Scientist: A tyrosine on a loop of RlpA, a bacterial endolytic peptidoglycan transglycosylase, sits among the aromatic side chains of this nanobody.

The target sequence is MAPLVKQLDSEPPAKPDSSKVVKVLTGEASYYADSLHGRRTASGELYDKNKLTAAHRTLPFGTRARVTYLKTGKSVEVVINDRGPYHKKRIIDLSRKAAKKIGLIRAGHGKVKVEILE

The starting nanobody is EVQLVESGGGLVKPGGSLRLSCAASGFPFGIYFWAWFRQAPGKEREFVSAIYDDGIIDYADSVKGRFTISRDNAKNSLYLQMNSLRAEDTAVYYCAASFAPGPVWAAYYWGQGTLVTVSS

Folding the sequences together gives this model.
Amino acid sequence: MAPLVKQLDSEPPAKPDSSKVVKVLTGEASYYADSLHGRRTASGELYDKNKLTAAHRTLPFGTRARVTYLKTGKSVEVVINDRGPYHKKRIIDLSRKAAKKIGLIRAGHGKVKVEILE
Amino acid sequence: EVQLVESGGGLVKPGGSLRLSCAASGFPFGIYFWAWFRQAPGKEREFVSAIYDDGIIDYADSVKGRFTISRDNAKNSLYLQMNSLRAEDTAVYYCAASFAPGPVWAAYYWGQGTLVTVSS
Repeated sequence: MAPLVKQLDSEPPAKPDSSKVVKVLTGEASYYADSLHGRRTASGELYDKNKLTAAHRTLPFGTRARVTYLKTGKSVEVVINDRGPYHKKRIIDLSRKAAKKIGLIRAGHGKVKVEILE
Repeated sequence: EVQLVESGGGLVKPGGSLRLSCAASGFPFGIYFWAWFRQAPGKEREFVSAIYDDGIIDYADSVKGRFTISRDNAKNSLYLQMNSLRAEDTAVYYCAASFAPGPVWAAYYWGQGTLVTVSS
């Protein structure tokens, strides 16, 4: 009996099926250094390493994106609240919490898929 | 003390040209990322162009083909040659730099900006 299941998945933050992927990007990701905790982002919000946020060069602040680390297959949803990175291969930098959820911390950087959600 | 000082802004007619300069001092390890950003009234600051320590150059799509970034390491200076200027290029232009790859706005050093106005 599974679930009822719904029950499945015991992961409460799973996104509703109504979320629409409007764009898919691929490239390198890294994550914020801990020393940046509390510094002001480009949106004016403070960077909080314990929240699920990210930096992107051009996506509007408030954009929801699902980031999948290709090495682990793990995903996390983040909200864009900062700008950068400005590196030729890097397309997104994640909060420490987001990077931990997808298993990126040890590698420091890696290839990701970024799905922009409506 | 790290300092970036922009110069070369001014008033120019559409179709004209300007050359911006940015003088850097106080970077003890050299500059990894050196870039121009701009901010028009009522808009957020946006990327214009960058040159990296390995010589790779990047441009925003809106300026590609019209703007040329370069650096002169002997003079510790960054330049932006702006040709075929348009009204939408009107903005305060900022020089930004870091000595290491970094993801965040707050980790960069910024100049105070130089105003470029493109108007008839």

What surrounds that tyrosine?

Colleague: It is target Y86, numbering each chain sequentially rather than by an antibody scheme. Binder F33, F37, F47, Y52 and Y108 lie against it, while binder E44 and D58 form salt bridges with target R83 and R57, respectively. All the structures and binding effects we discuss are computed, and none is measured.

Scientist: The first step combines Y52→L in CDR2 with V104→I in CDR3. What happens?

Colleague: Y52 rests on target Y86 and H87 and hydrogen-bonds to their backbone, while V104 touches target Y32. The variant ranks lower than the start and has no reliable pose. Leucine lacks the ring and hydroxyl, and isoleucine adds bulk, so either could be responsible.

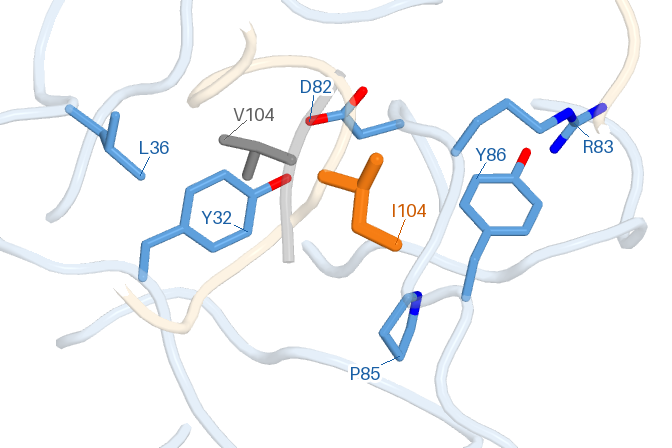
V104→I is shown near target Y32, R83 and Y86, with the old side chain gray, the new one orange and target residues blue. Throughout, dashed lines are the polar contacts of just the one model drawn; the description keeps to bonds found in a majority of the models.

Scientist: What about V104→N with A106→Q?

Colleague: V104 meets target Y32, and A106 lies against target R39, hydrogen-bonding to it through its own backbone. The predicted loss against the start is large, and the binder cannot be placed with confidence. A polar amide may suit the valine's site poorly, or glutamine may need more room than alanine has.

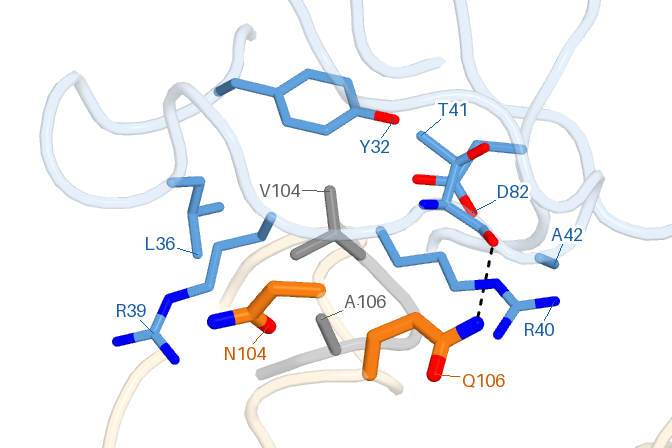
V104→N and A106→Q appear with target Y32, R39, T41 and D82.

Scientist: And A106→R alone?

Colleague: That replaces the same alanine beside target R39, and the variant is predicted to bind more weakly than the start. Its contacts are uncertain, but a long, positive side chain near target R39 and R40 could bring crowding or repulsion.

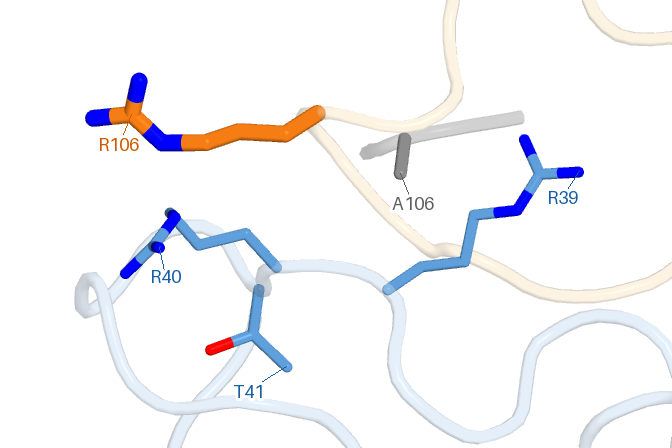
A106→R is drawn beside target R39, R40 and T41.

Scientist: Suppose both positions become aromatic, with V104→Y and A106→W?

Colleague: The original small side chains touch target Y32 and R39, respectively. With the rings in their place, the design is inferior to the start by the score. No dependable pose emerges, so excess bulk is only a plausible explanation.

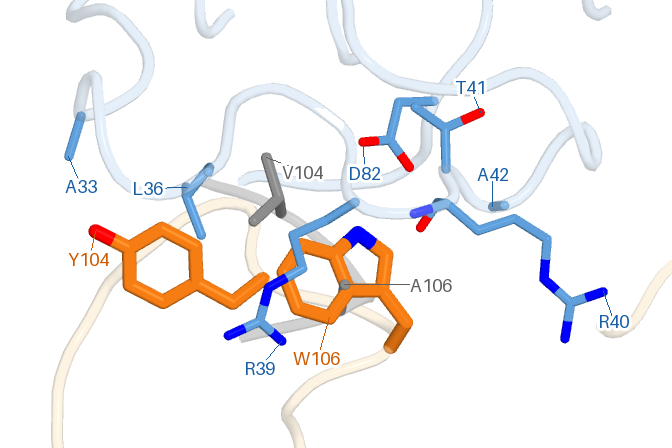
V104→Y and A106→W are shown with target L36, R39, T41 and D82.

Scientist: How does I56→K with W105→F fare?

Colleague: I56 in CDR2 has no consistent target contact, whereas W105 lies against target A42 and R83. The pair ranks lower than the start, with its placement unresolved. The smaller ring may cover that patch less well, though the lysine could also contribute.

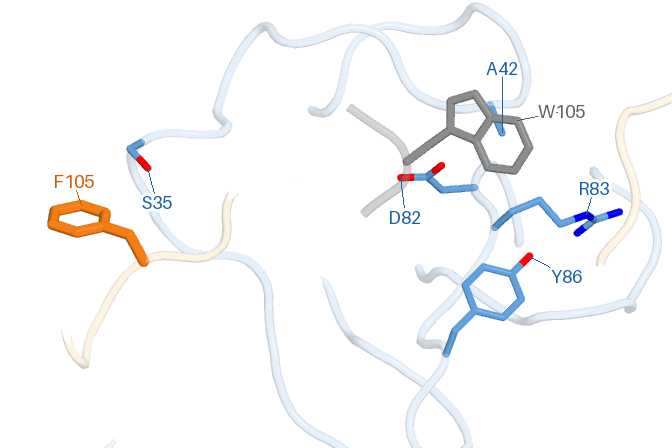
W105→F is overlaid on the earlier design's pose, near target A42, R83 and Y86.

Scientist: What if Y52→L comes with W105→Y?

Colleague: Y52 engages target Y86 and H87, and W105 covers target A42 and R83. This is a predicted loss relative to the start, again without a trustworthy pose. Both substitutions reduce aromatic surface, which may matter, but their effects cannot be separated.

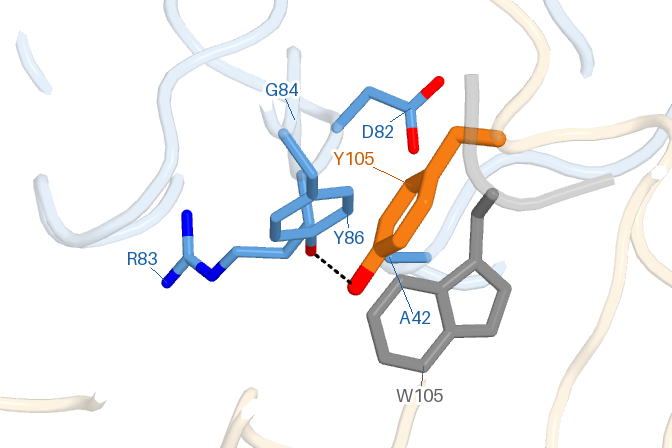
W105→Y appears among target A42, D82, R83 and Y86.

Scientist: The binder has its own Y32, in CDR1. What does Y32→K do?

Colleague: That tyrosine only grazes target H87. The variant ranks about level with the start, which remains the best design so far. The lysine finds no steady partner, suggesting that this position contributes little to the interface.

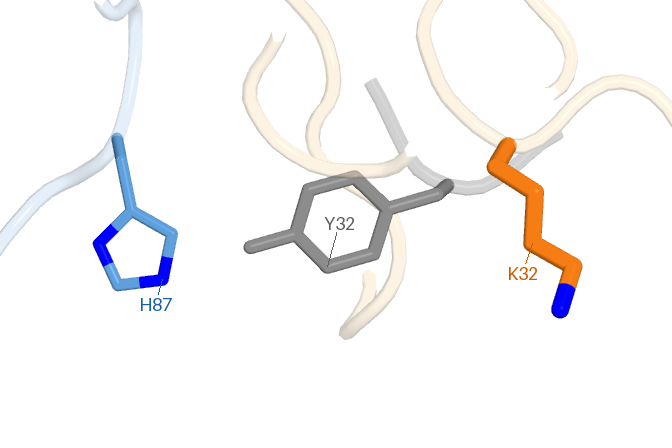
Binder Y32→K is shown with target H87.

Scientist: Back in CDR3, what comes of G102→S with P103→L?

Colleague: G102 just brushes target D93, and P103 rests against it. The modelled interface improves greatly, making this the best design so far, and both substitutions carry forward.

S102 lightly touches target L36. L103 lies against target P85 and H87 and forms a backbone-to-backbone hydrogen bond with Y86. Binder A106 also gains contact with target T41 and a backbone hydrogen bond to D82. Replacing proline frees a backbone NH and relaxes the loop's geometry, which may allow this fit, although the serine could share the credit.

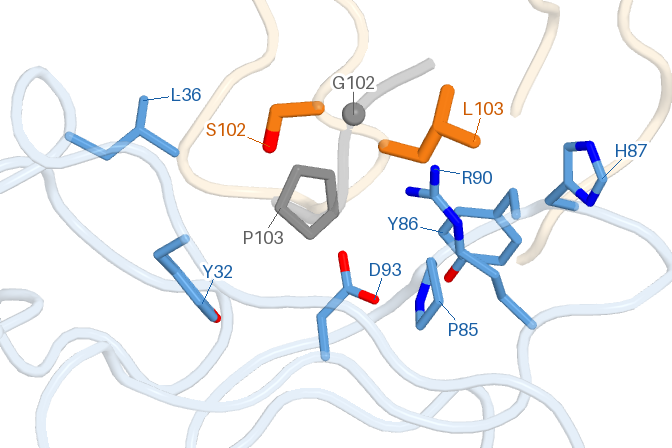
G102→S and P103→L are drawn with target L36, P85, Y86, H87 and D93.

Scientist: From that design, what about Y52→F with V104→G?

Colleague: Here Y52 hydrogen-bonds to the backbone of target Y86 and touches H87, while V104 nestles among target Y32, A55 and D93. The variant is predicted to bind more weakly.

F52 keeps the H87 contact without the hydrogen bond, and G104 only skims its neighbours. Binder P101 and S102 gain hydrogen bonds, but L103 loses its backbone bond to target Y86, and W105 loses contact with target T41. Removing the hydroxyl, emptying the valine's niche or loosening the loop could each contribute.

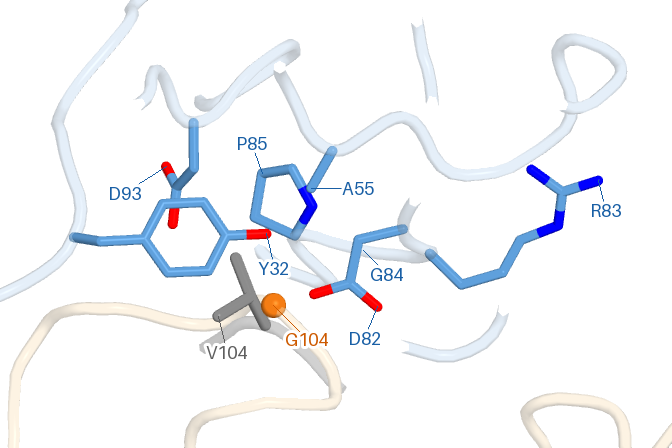
V104→G appears with target Y32, A55, D82, R83 and D93.

Scientist: What does A107→F do?

Colleague: A107 sits against target L36. The modelled interface deteriorates sharply compared with the best design so far. F107 still reaches L36, but binder W105 and A106 lose contact with target T41, and A106 loses its bond to target D82. The ring probably pushes the adjoining stretch of CDR3 out of place.

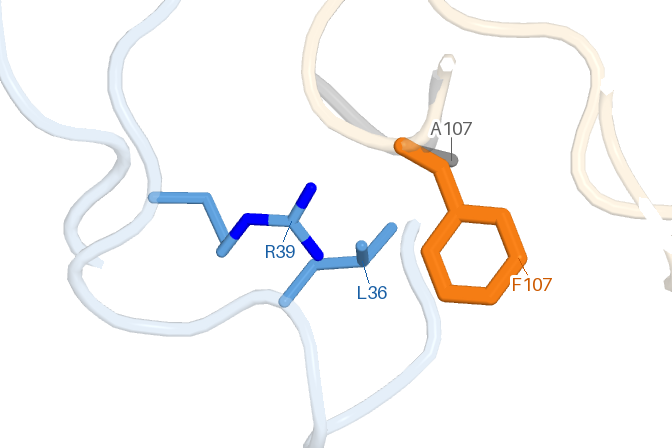
A107→F is shown beside target L36 and R39.

Scientist: And next door, Y108→L?

Colleague: Y108 touches target Y86 and uses its backbone to hydrogen-bond to target R39. This step brings a predicted gain and is kept in the best design so far. Leucine preserves both interactions, while binder L103 shifts its packing from target P85 to Y86. A smaller hydrophobic side chain may let the loop settle better, though the contacts do not clearly explain the gain.

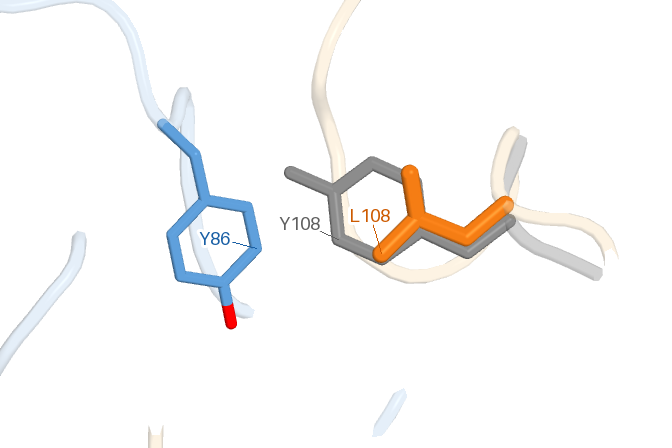
Y108→L is drawn next to target Y86.

Scientist: With that in place, what about L103→Y?

Colleague: L103 contacts target Y86 and H87 and pairs with the backbone of Y86. The tyrosine variant is predicted to bind more tightly and becomes the best design so far. Y103 keeps the backbone bond and spans target P85, Y86 and H87, and binder Y52 picks up packing against H87. The broad ring likely covers this target loop more fully than leucine can.

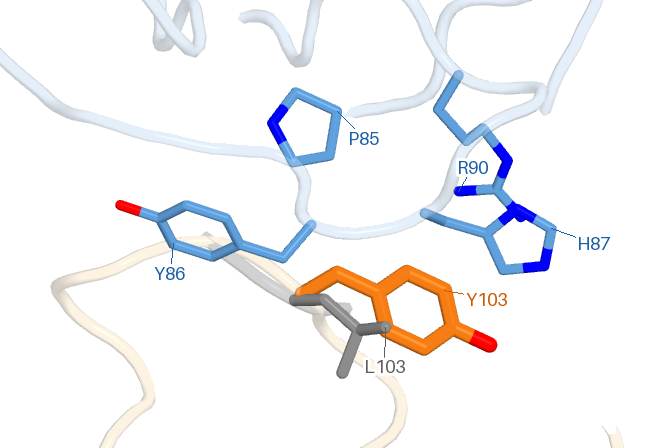
L103→Y appears with target P85, Y86, H87 and R90.

Scientist: How do two charges fare, A106→K with Y109→D?

Colleague: A106 touches target T41, and its backbone bonds to target R39 and D82. Y109 both lies against R39 and hydrogen-bonds to it. The variant ranks far lower than the best design so far and has no reliable pose. Aspartate could in principle pair with arginine, but it gives up the ring, and lysine may not fit the alanine's space.

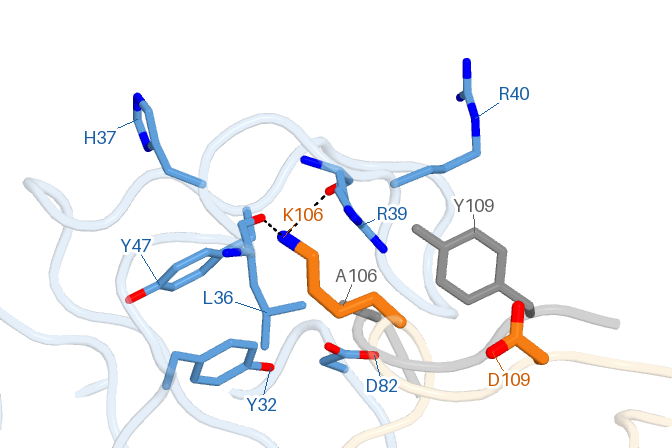
A106→K and Y109→D are shown with target L36, R39, R40 and D82.

Scientist: What follows from D58→Y with L108→S?

Colleague: In the best design so far, D58 rests against target K88, and L108 makes its backbone bond to target R39. The result is a large predicted loss, with the new contacts uncertain. Removing a negative charge beside lysine may be costly, as may putting a small polar residue at 108.

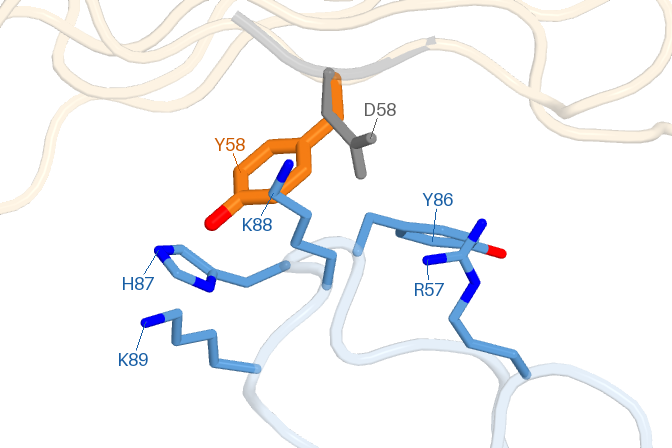
D58→Y is overlaid on the earlier design's pose, near target R57, Y86 and K88.

Scientist: And W105→Q with Y109→G?

Colleague: W105 covers target T41, A42 and R83 and pairs with the backbone of R83, while Y109 holds target R39. This variant is far inferior to the best design so far by the score. Q105 keeps the A42 and R83 interactions and adds a hydrogen bond to target Y86, but loses T41, and G109 scarcely reaches R39. The new bond apparently cannot make up for the lost rings.

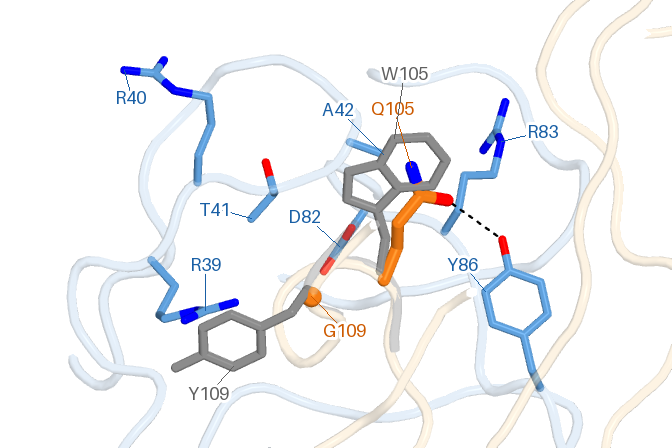
W105→Q and Y109→G appear with target R39, T41, A42, R83 and Y86.

Scientist: What about Y103→N?

Colleague: Y103 spans target P85, Y86 and H87, with its backbone bonded to Y86. With asparagine, the modelled interface deteriorates, so tyrosine stays. N103 keeps its Y86 interactions and adds a hydrogen bond to that backbone, but no longer rests on P85 or H87. Binder P101 gains a bond to target R90, and V104 reaches target P85. Broad coverage at 103 seems to be worth more than these additions.

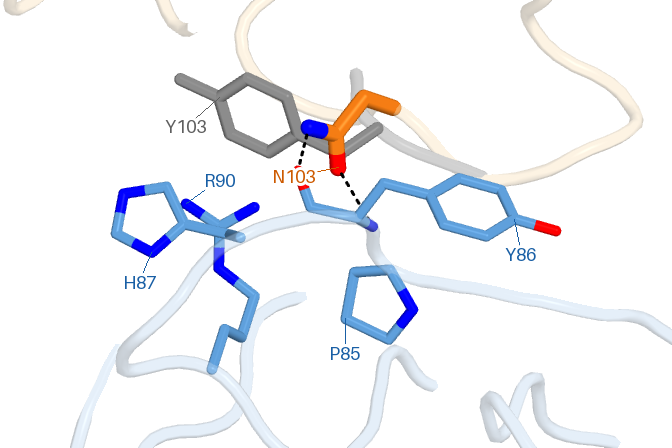
Y103→N is drawn with target P85, Y86, H87 and R90.

Scientist: Which design ranks highest overall?

Colleague: The one carrying G102→S, P103→Y and Y108→L. It ranks far higher than the start, and its interface is predicted with confidence.

Its sequence is EVQLVESGGGLVKPGGSLRLSCAASGFPFGIYFWAWFRQAPGKEREFVSAIYDDGIIDYADSVKGRFTISRDNAKNSLYLQMNSLRAEDTAVYYCAASFAPSYVWAALYWGQGTLVTVSS

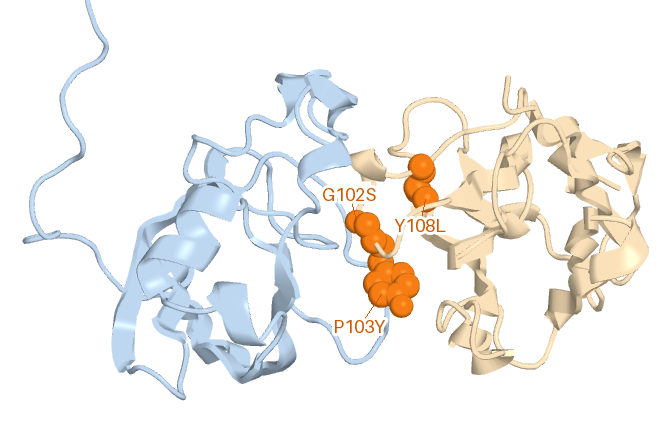
The whole final complex is shown with the target pale blue, the binder pale orange and the side chains that differ from the start as orange spheres.

Scientist: So what does this target want from a binder?

Colleague: The predictions favor a CDR3 whose backbone hydrogen-bonds to target R39, D82, R83 and Y86, supported by closely fitting side chains. They prefer tyrosine at binder 103, spread across target P85 to H87, and leucine over tyrosine at 108. Binder 106 and 107 do best as small alanines, beside target T41 and L36.

The favored design also keeps V104 in its niche, W105 over target T41, A42 and R83, and Y109 against target R39, though the evidence for these comes from paired substitutions. Binder F33, F37, F47 and Y52 give target Y86 an aromatic surround, while acidic E44 and D58 meet target R83 and K88.

The predictions argue against bulky or positive side chains at 106, a large ring at 107, and trading aromatic coverage for a smaller polar group, even one that adds a hydrogen bond.